Scientist: The target is transcription antitermination protein NusB: MKINNSKNNLNIGKSLSRLVAVQLLYKKNFDDITFPKIIEEFNQSNNHLLYENQRDDMDLVFFENLVNHLSKSLESIDKLISDYLQNNKLDRLELILAAILRLATCELLEFAEIPAKVIINEYVNLTNAFFDDQQPLLANGVIDGLARKIRENEFS

The starting minibinder is: MEIIRRIKRKEKKGFRDETELIIFMEFIKVAVEVDKELDEESKERIIDAANYVLEELREGSDLSPEELLEYLLEVAEEVEE

Structure prediction before any mutation:
């Protein structure tokens, strides 16, 4: 593998920020705390084994903006995803998958300077790495569909 | 238990490249962190093993990615016993 194979998916810092955001959202499901509190705990966890090799390399500004936007817009984001999935199946998805869909939708809505195809590729890579063959097919279709709906001007 | 099942599935299905394995390792770390049945020592041992695999992938390893994943599986199975 050459560095060029990763060129379209990287800013490396932002890729790590997305991964850490997925980890944070997943962890939040088990801690029964608010978004501000879990972000505060992340910011204060300099020596936590979970984040051992990530903090120095990630784009902290992008990470905080992404998670803060998600926090403020969670209900509308969940509605967009649920409308696309029909019958509110978001609650029945594996928690990591739900986190990925939420962050992808949030990024599509709030970060117009990042091309939709970059966002799709980043979150498709996360779904493909975390799941069996069948679940990524559903998630990837949803990510692509939401991207085309939210960013109509970027698609022919 | 669930963690071991996921590692075995990943081992069986393989991965396209090292980036996929890196992401999988980070997922395993958070899944272990939130596990309700593992004690803190067991969590630390598995997360330390995952961090070892991640460091080997970053630096380049004499071990294959498959061998690195097998190492993680062995640590996880030892902890469960």
């Amino acid at each position: 593998m050459k560095i060029n194979n990763s060129k379209n998916n990287l800013n490396i810092g932002k890729s790590l920020s997305r991964l850490v955001a997925v980890q944070l959202l997943y962890k939040k499901n088990f801690d029964d705390i608010t978004f501000p509190k879990i972000i505060e705990e992340f910011n204060q966890s300099n020596n936590h084994l979970l984040y051992e090799n990530q903090r120095d390399d990630m784009d902290l500004v992008f990470f905080e903006n992404l998670v803060n936007h998600l926090s403020k817009s969670l209900e509308s984001i969940d509605k967009l995803i649920s409308d696309y999935l029909q019958n509110n199946k978001l609650d029945r998805l594996e928690l990591i998958l739900a986190a990925i869909l939420r962050l992808a939708t949030c990024e599509l809505l709030e970060f117009a300077e990042i091309p939709a195809k970059v966002i799709i590729n980043e979150y498709v890579n996360l779904t493909n790495a975390f799941f069996d063959d069948q679940q990524p097919l559903l998630a990837n279709g949803v990510i692509d569909g939401l991207a085309r709906k939210i960013r109509e001007n970027e698609f022919s | 238990m669930e963690i071991i099942r996921r590692i075995k599935r990943k081992e069986k299905k393989g991965f396209r490249d090292e980036t996929e394995l890196i992401i999988f390792m980070e997922f395993i770390k958070v899944a272990v962190e939130v596990d309700k049945e593992l004690d803190e020592e067991s969590k630390e041992r598995i997360i330390d093993a995952a961090n070892y695999v991640l460091e080997e992938l970053r630096e380049g390893s004499d071990l294959s990615p498959e061998e690195l994943l097998e190492y993680l599986l062995e640590v996880a199975e030892e902890v469960e016993e």

Colleague: All the structures and binding outcomes here are computed predictions, not measurements.

Scientist: The first candidate changes the binder's F to I at position 24, in helix 2, where the phenylalanine only grazes target A129. Is that likely to reinforce the interaction?

Colleague: No, it likely undermines it, so the starting design remains our reference, the best so far. Isoleucine also just grazes A129. Some packing appears elsewhere, but polar links to target D132, A129 and Q23 disappear, which may account for the loss.

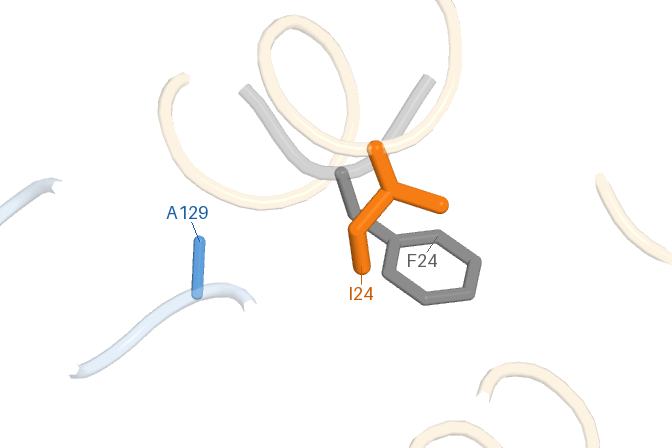
F to I at position 24 near target A129, with the old side chain gray, the new one orange and target residues blue. Each close-up shows one of several predicted models, with close polar atoms joined by dashes; the text follows the consensus of the predictions, so the two can differ.

Scientist: Binder V34, in helix 2, rests against target Y26, K27 and F30. What is the effect on affinity of V to L at position 34?

Colleague: Strongly negative, in the prediction. No reliable bound arrangement emerges, so the new contacts are unknown. Leucine may be too long for the space beside those aromatic rings.

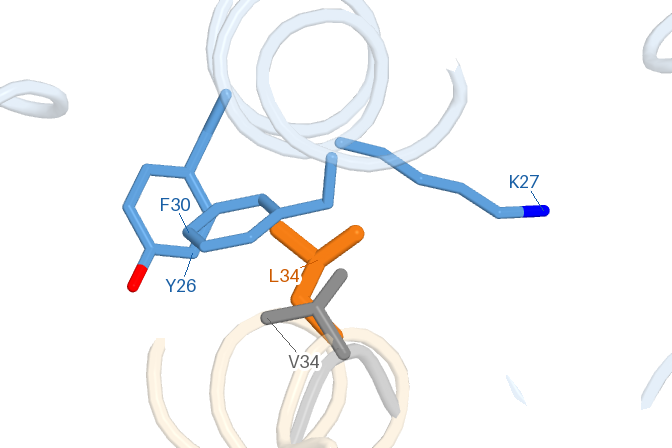
V to L at position 34, laid onto the earlier design's pose, with target Y26, K27 and F30.

Scientist: Next door, binder E33 hydrogen-bonds to target H48. Does E to K at position 33 favour binding or disfavour it?

Colleague: It is predicted to disfavour it. Lysine loses that bond and merely brushes target K27. Replacing a hydrogen-bond acceptor with a positive charge near another lysine is probably a poor trade.

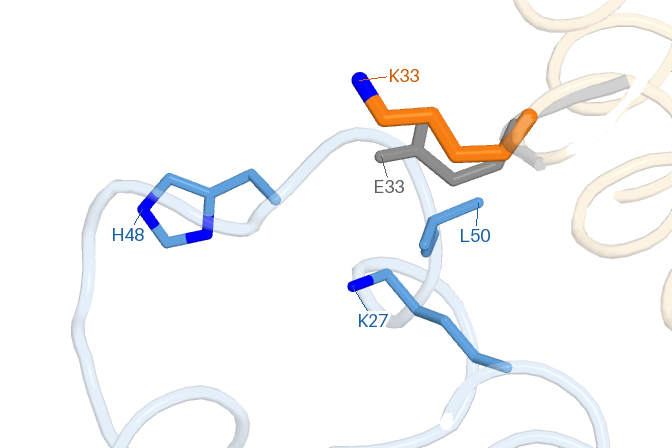
E to K at position 33, with target K27, H48 and L50.

Scientist: Back at the valine touching target Y26, K27 and F30, where does V to A at position 34 land relative to the reference?

Colleague: Below it, as modelled. Alanine keeps Y26 and F30 but loses K27, and the binder shifts. With both larger and smaller side chains faring worse, the site seems to suit valine's size.

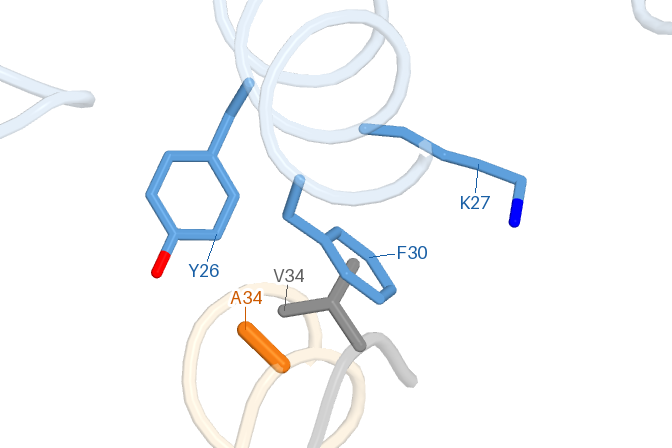
V to A at position 34, with target Y26, K27 and F30.

Scientist: Binder E20, in helix 2, lies against target A129. Is E to S at position 20 likely to strengthen the interaction?

Colleague: No, it likely leaves it as is, and the reference stays. Serine still touches A129, so the acid appears dispensable. Elsewhere, binder R58 gains a salt bridge to target D57, while binder R9 loses its bridge to target D132.

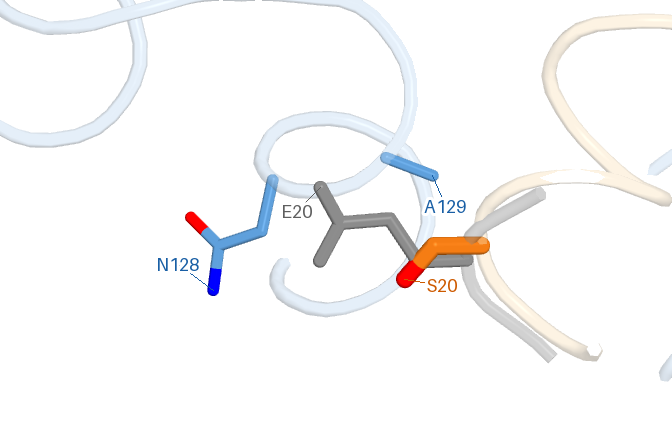
E to S at position 20, with target N128 and A129.

Scientist: In the same helix, binder F27 nestles against target I96 and F130. Is the effect of F to Y at position 27 positive, negative or null?

Colleague: Negative for predicted affinity. Tyrosine keeps F130 but loses I96, the binder moves, and hydrogen bonds to target Q23 and E52 go. The added hydroxyl probably fits badly in this hydrophobic patch.

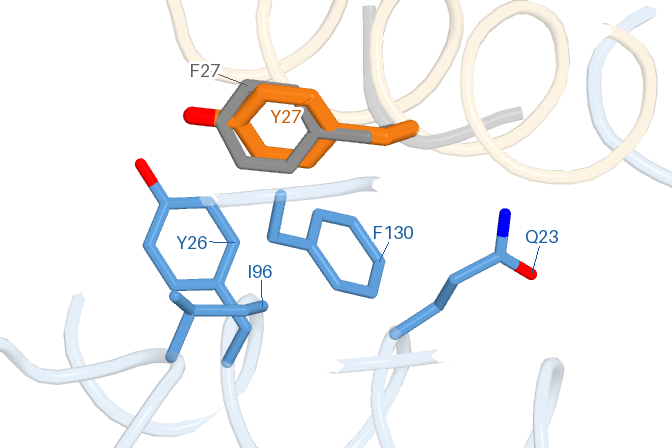
F to Y at position 27, with target Q23, Y26, I96 and F130.

Scientist: A turn along, binder A31 scarcely reaches target Y26. Does A to Q at position 31 favour binding?

Colleague: It does in the prediction, and this candidate becomes the reference. Glutamine lies against target Y26, I96 and F130, and binder F24 now meets F130 too. The longer side chain seems to fill space that alanine leaves empty.

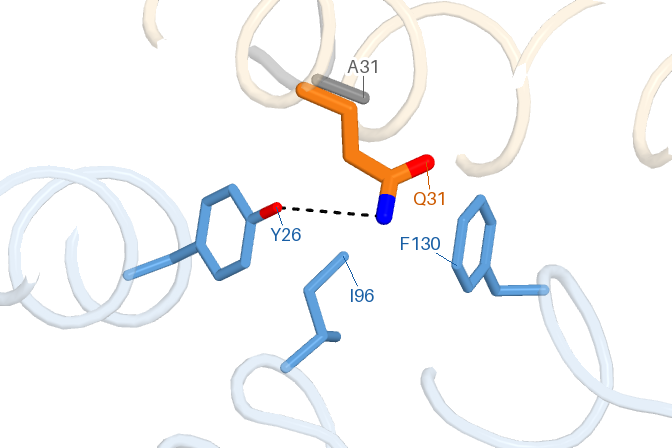
A to Q at position 31, with target Y26, I96 and F130.

Scientist: Binder S64 sits in a loop without lasting target contact. Where does S to L at position 64 land against the new reference?

Colleague: On par, as computed, so it isn't kept. Leucine finds no steady partner either, which probably explains why the added hydrophobicity brings nothing.

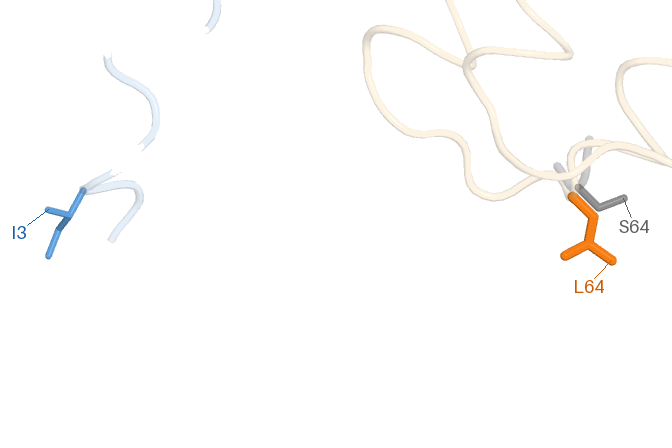
S to L at position 64, with target I3.

Scientist: Binder I23, in helix 2, touches target L126 and A129. Is the interaction likely to be reinforced by I to Q at position 23?

Colleague: No, likely unchanged, and isoleucine stays. Glutamine keeps L126, while binder F27 picks up target A129 and some neighbouring packing is lost. Glutamine's methylene groups may partly stand in for isoleucine.

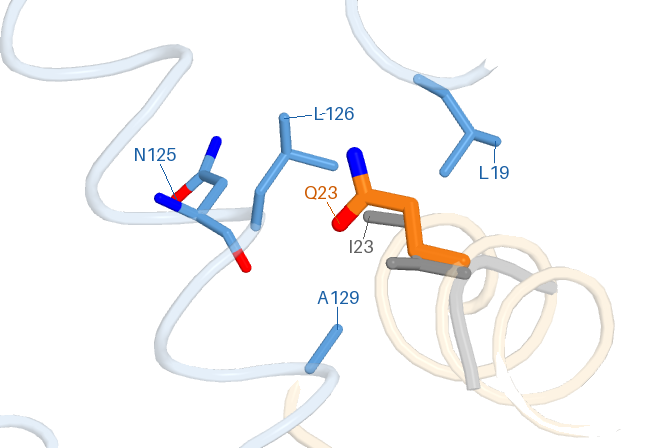
I to Q at position 23, with target L19, N125, L126 and A129.

Scientist: In helix 1, binder K10 hydrogen-bonds to the backbone of target A129. What effect does K to R at position 10 have on affinity?

Colleague: A positive one is predicted, so R10 joins Q31 in the reference. Arginine bonds to the backbones of target N128 and A129, and binder K13 also reaches the N128 backbone. The broad guanidinium group probably serves neighbouring carbonyls better than lysine's amine does.

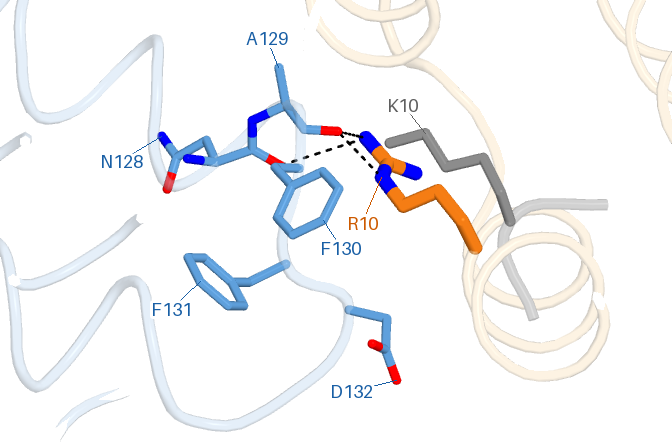
K to R at position 10, with target N128, A129, F130, F131 and D132.

Scientist: Binder R6, also in helix 1, forms a salt bridge with target E94 and leans on target F130. Does R to V at position 6 favour binding or disfavour it?

Colleague: It is expected to disfavour it. Valine makes no lasting target contact, presumably because it has neither the charge for E94 nor the reach for F130.

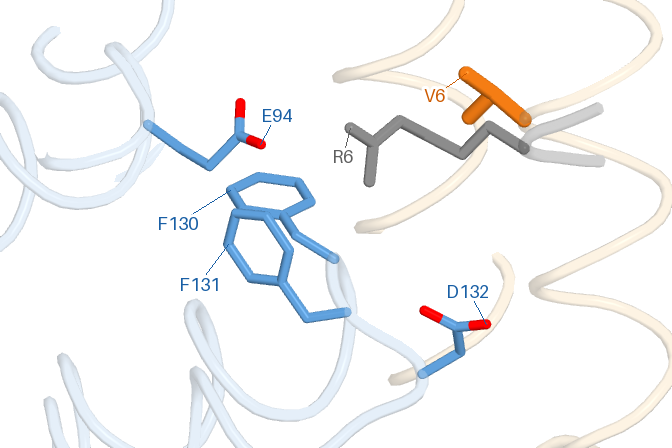
R to V at position 6, with target E94, F130, F131 and D132.

Scientist: Nearby, binder R9 rests on target D132 and pairs with its charge. Where does R to W at position 9 land?

Colleague: Level with the reference in the prediction, so arginine stays. Tryptophan touches D132 without the salt bridge. Binder K13 loses contacts, but binder R16 bonds to target N125 and binder I28 meets target F130, so gains may offset losses.

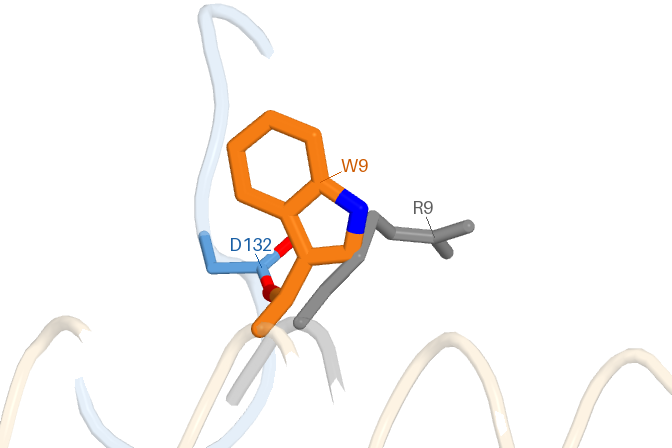
R to W at position 9, with target D132.

Scientist: Returning to the binder glutamate against target A129, is E to K at position 20 likely to reinforce the interaction?

Colleague: No, it likely weakens it. Lysine still touches A129, but binder R10 and K13 lose their bonds to the target's N128 backbone. Since serine is tolerated here, the trouble may be an added positive charge unsettling those basic residues.

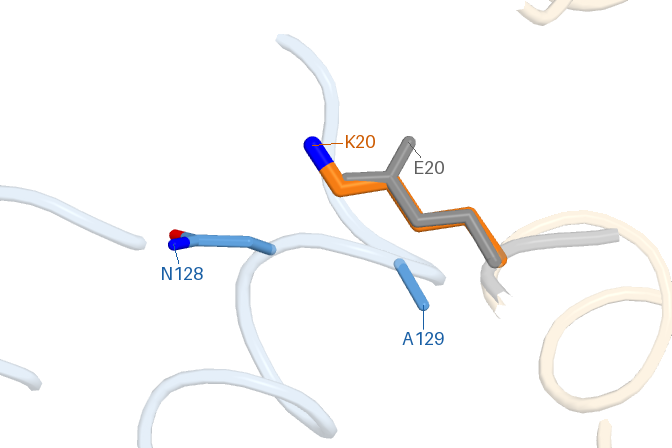
E to K at position 20, with target N128 and A129.

Scientist: Binder I23 still lies against target L126 and A129. Is the effect of I to V at position 23 positive, negative or null?

Colleague: Null for computed affinity, and the reference holds. Valine keeps the same partners, suggesting that isoleucine's extra carbon adds little.

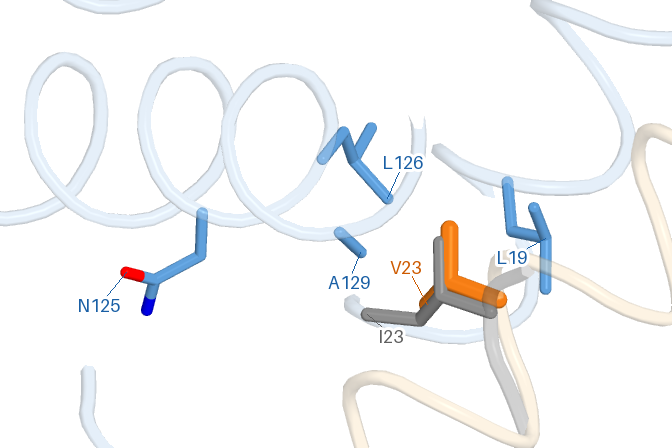
I to V at position 23, with target L19, N125, L126 and A129.

Scientist: Does R to W at position 6, replacing the arginine that engages target E94 and F130, favour binding or disfavour it?

Colleague: It strongly disfavours it, as modelled. Tryptophan holds no steady contact, the binder shifts, and binder R9, F24 and F27 lose some packing. A bulky ring that is hard to accommodate probably compounds the loss of the salt bridge.

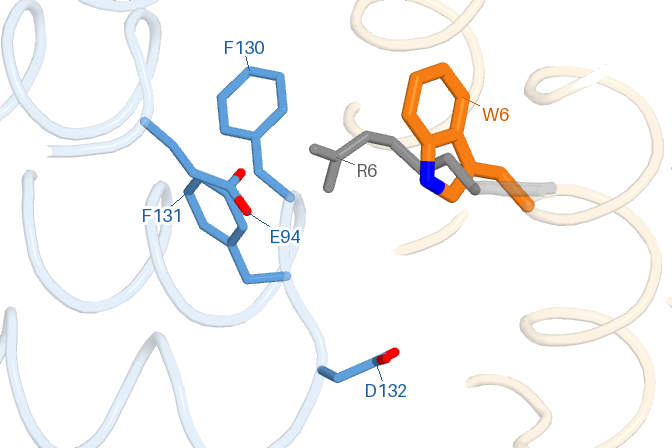
R to W at position 6, with target E94, F130, F131 and D132.

Scientist: And where does R to Y at position 6 land, starting from those same contacts with target E94 and F130?

Colleague: Below the reference, by prediction. Tyrosine touches F130 and hydrogen-bonds to its backbone, but the salt bridge is gone and binder F24 and Q31 lose packing. Every replacement here gives up the pairing with E94, which suggests that it matters.

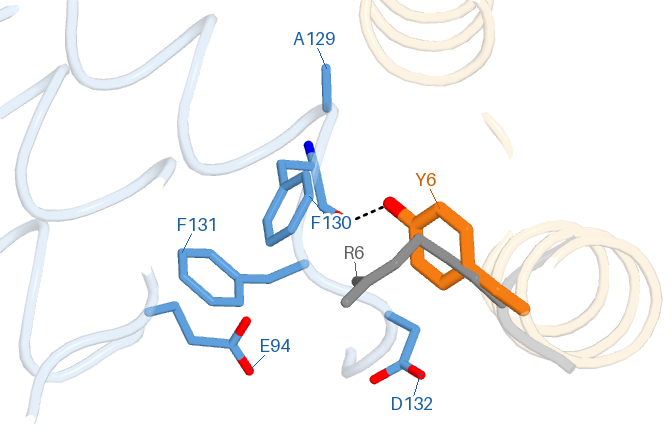
R to Y at position 6, with target E94, A129, F130, F131 and D132.

Scientist: In the reference, binder F27 sits among target L19, V22, I96, L126 and F130. Is F to L at position 27 likely to reinforce the interaction?

Colleague: Yes, it is predicted to, and the mutation is carried forward. Leucine keeps all those partners except L126. Binder I28 now meets target F130 and binder V30 meets target K27, although binder Q31 loses target I96. A smaller, still hydrophobic side chain may let the helix settle better.

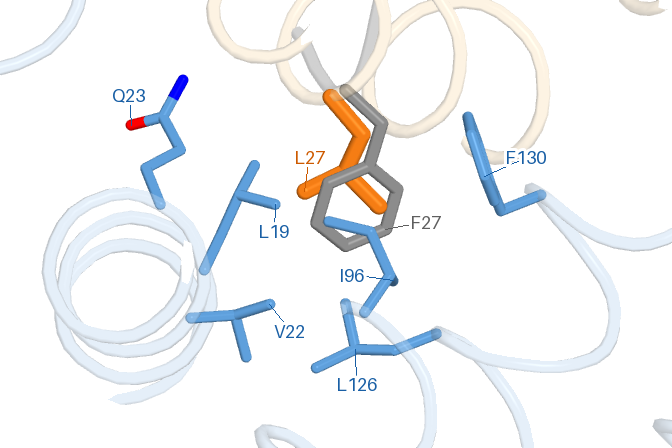
F to L at position 27, with target L19, V22, Q23, I96, L126 and F130.

Scientist: Binder F24 now rests on target F130. What is the effect on affinity of F to V at position 24?

Colleague: Null, in the prediction, so phenylalanine stays. Valine keeps F130, though binder I28 and L54 lose some packing. The contacts don't clearly explain why valine is tolerated here when isoleucine sets back the starting design.

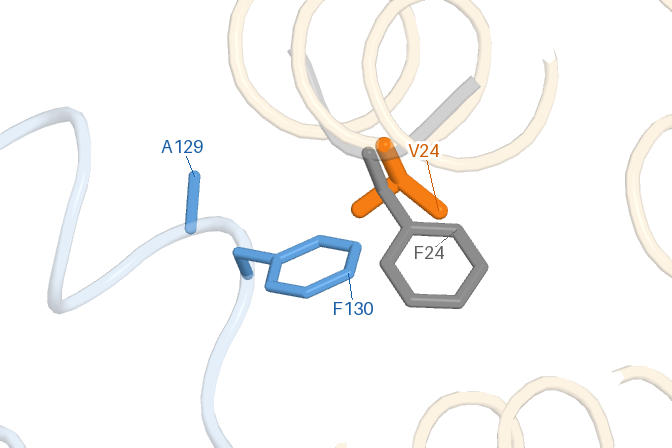
F to V at position 24, with target A129 and F130.

Scientist: Which design is best overall?

Colleague: The one combining A to Q at position 31, K to R at position 10 and F to L at position 27. It is predicted to bind far better than the start, with a confidently modelled interface. Its sequence is: MEIIRRIKRREKKGFRDETELIIFMELIKVQVEVDKELDEESKERIIDAANYVLEELREGSDLSPEELLEYLLEVAEEVEE

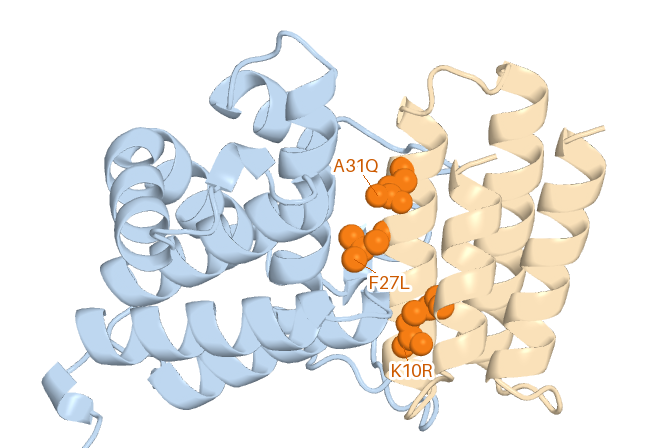
The whole final complex, with the target pale blue, the binder pale orange and side chains that differ from the start as orange spheres.

Scientist: So what does this target want from a binder?

Colleague: The predictions favour a central helix with closely fitted side chains. On the binder, that means leucine at 27 for the hydrophobic patch around target I96 and F130, glutamine at 31 to reach target Y26 and F130, and valine at 34 against target Y26 and F30. Binder E26 hydrogen-bonds to target Q23 and Q54, and helix 3 lies against target L49, though no mutation probes those contacts directly.

On helix 1, they favour arginine at 6 to pair with target E94, and arginine at 10 to bond to the target backbone around A129. Binder positions 9, 23 and 64 tolerate the replacements tried, without gain, while position 24 gives mixed results. They argue against lysine at binder positions 20 or 33, tyrosine at 27, growing or shrinking the valine at 34, and giving up the arginine at 6, especially for tryptophan.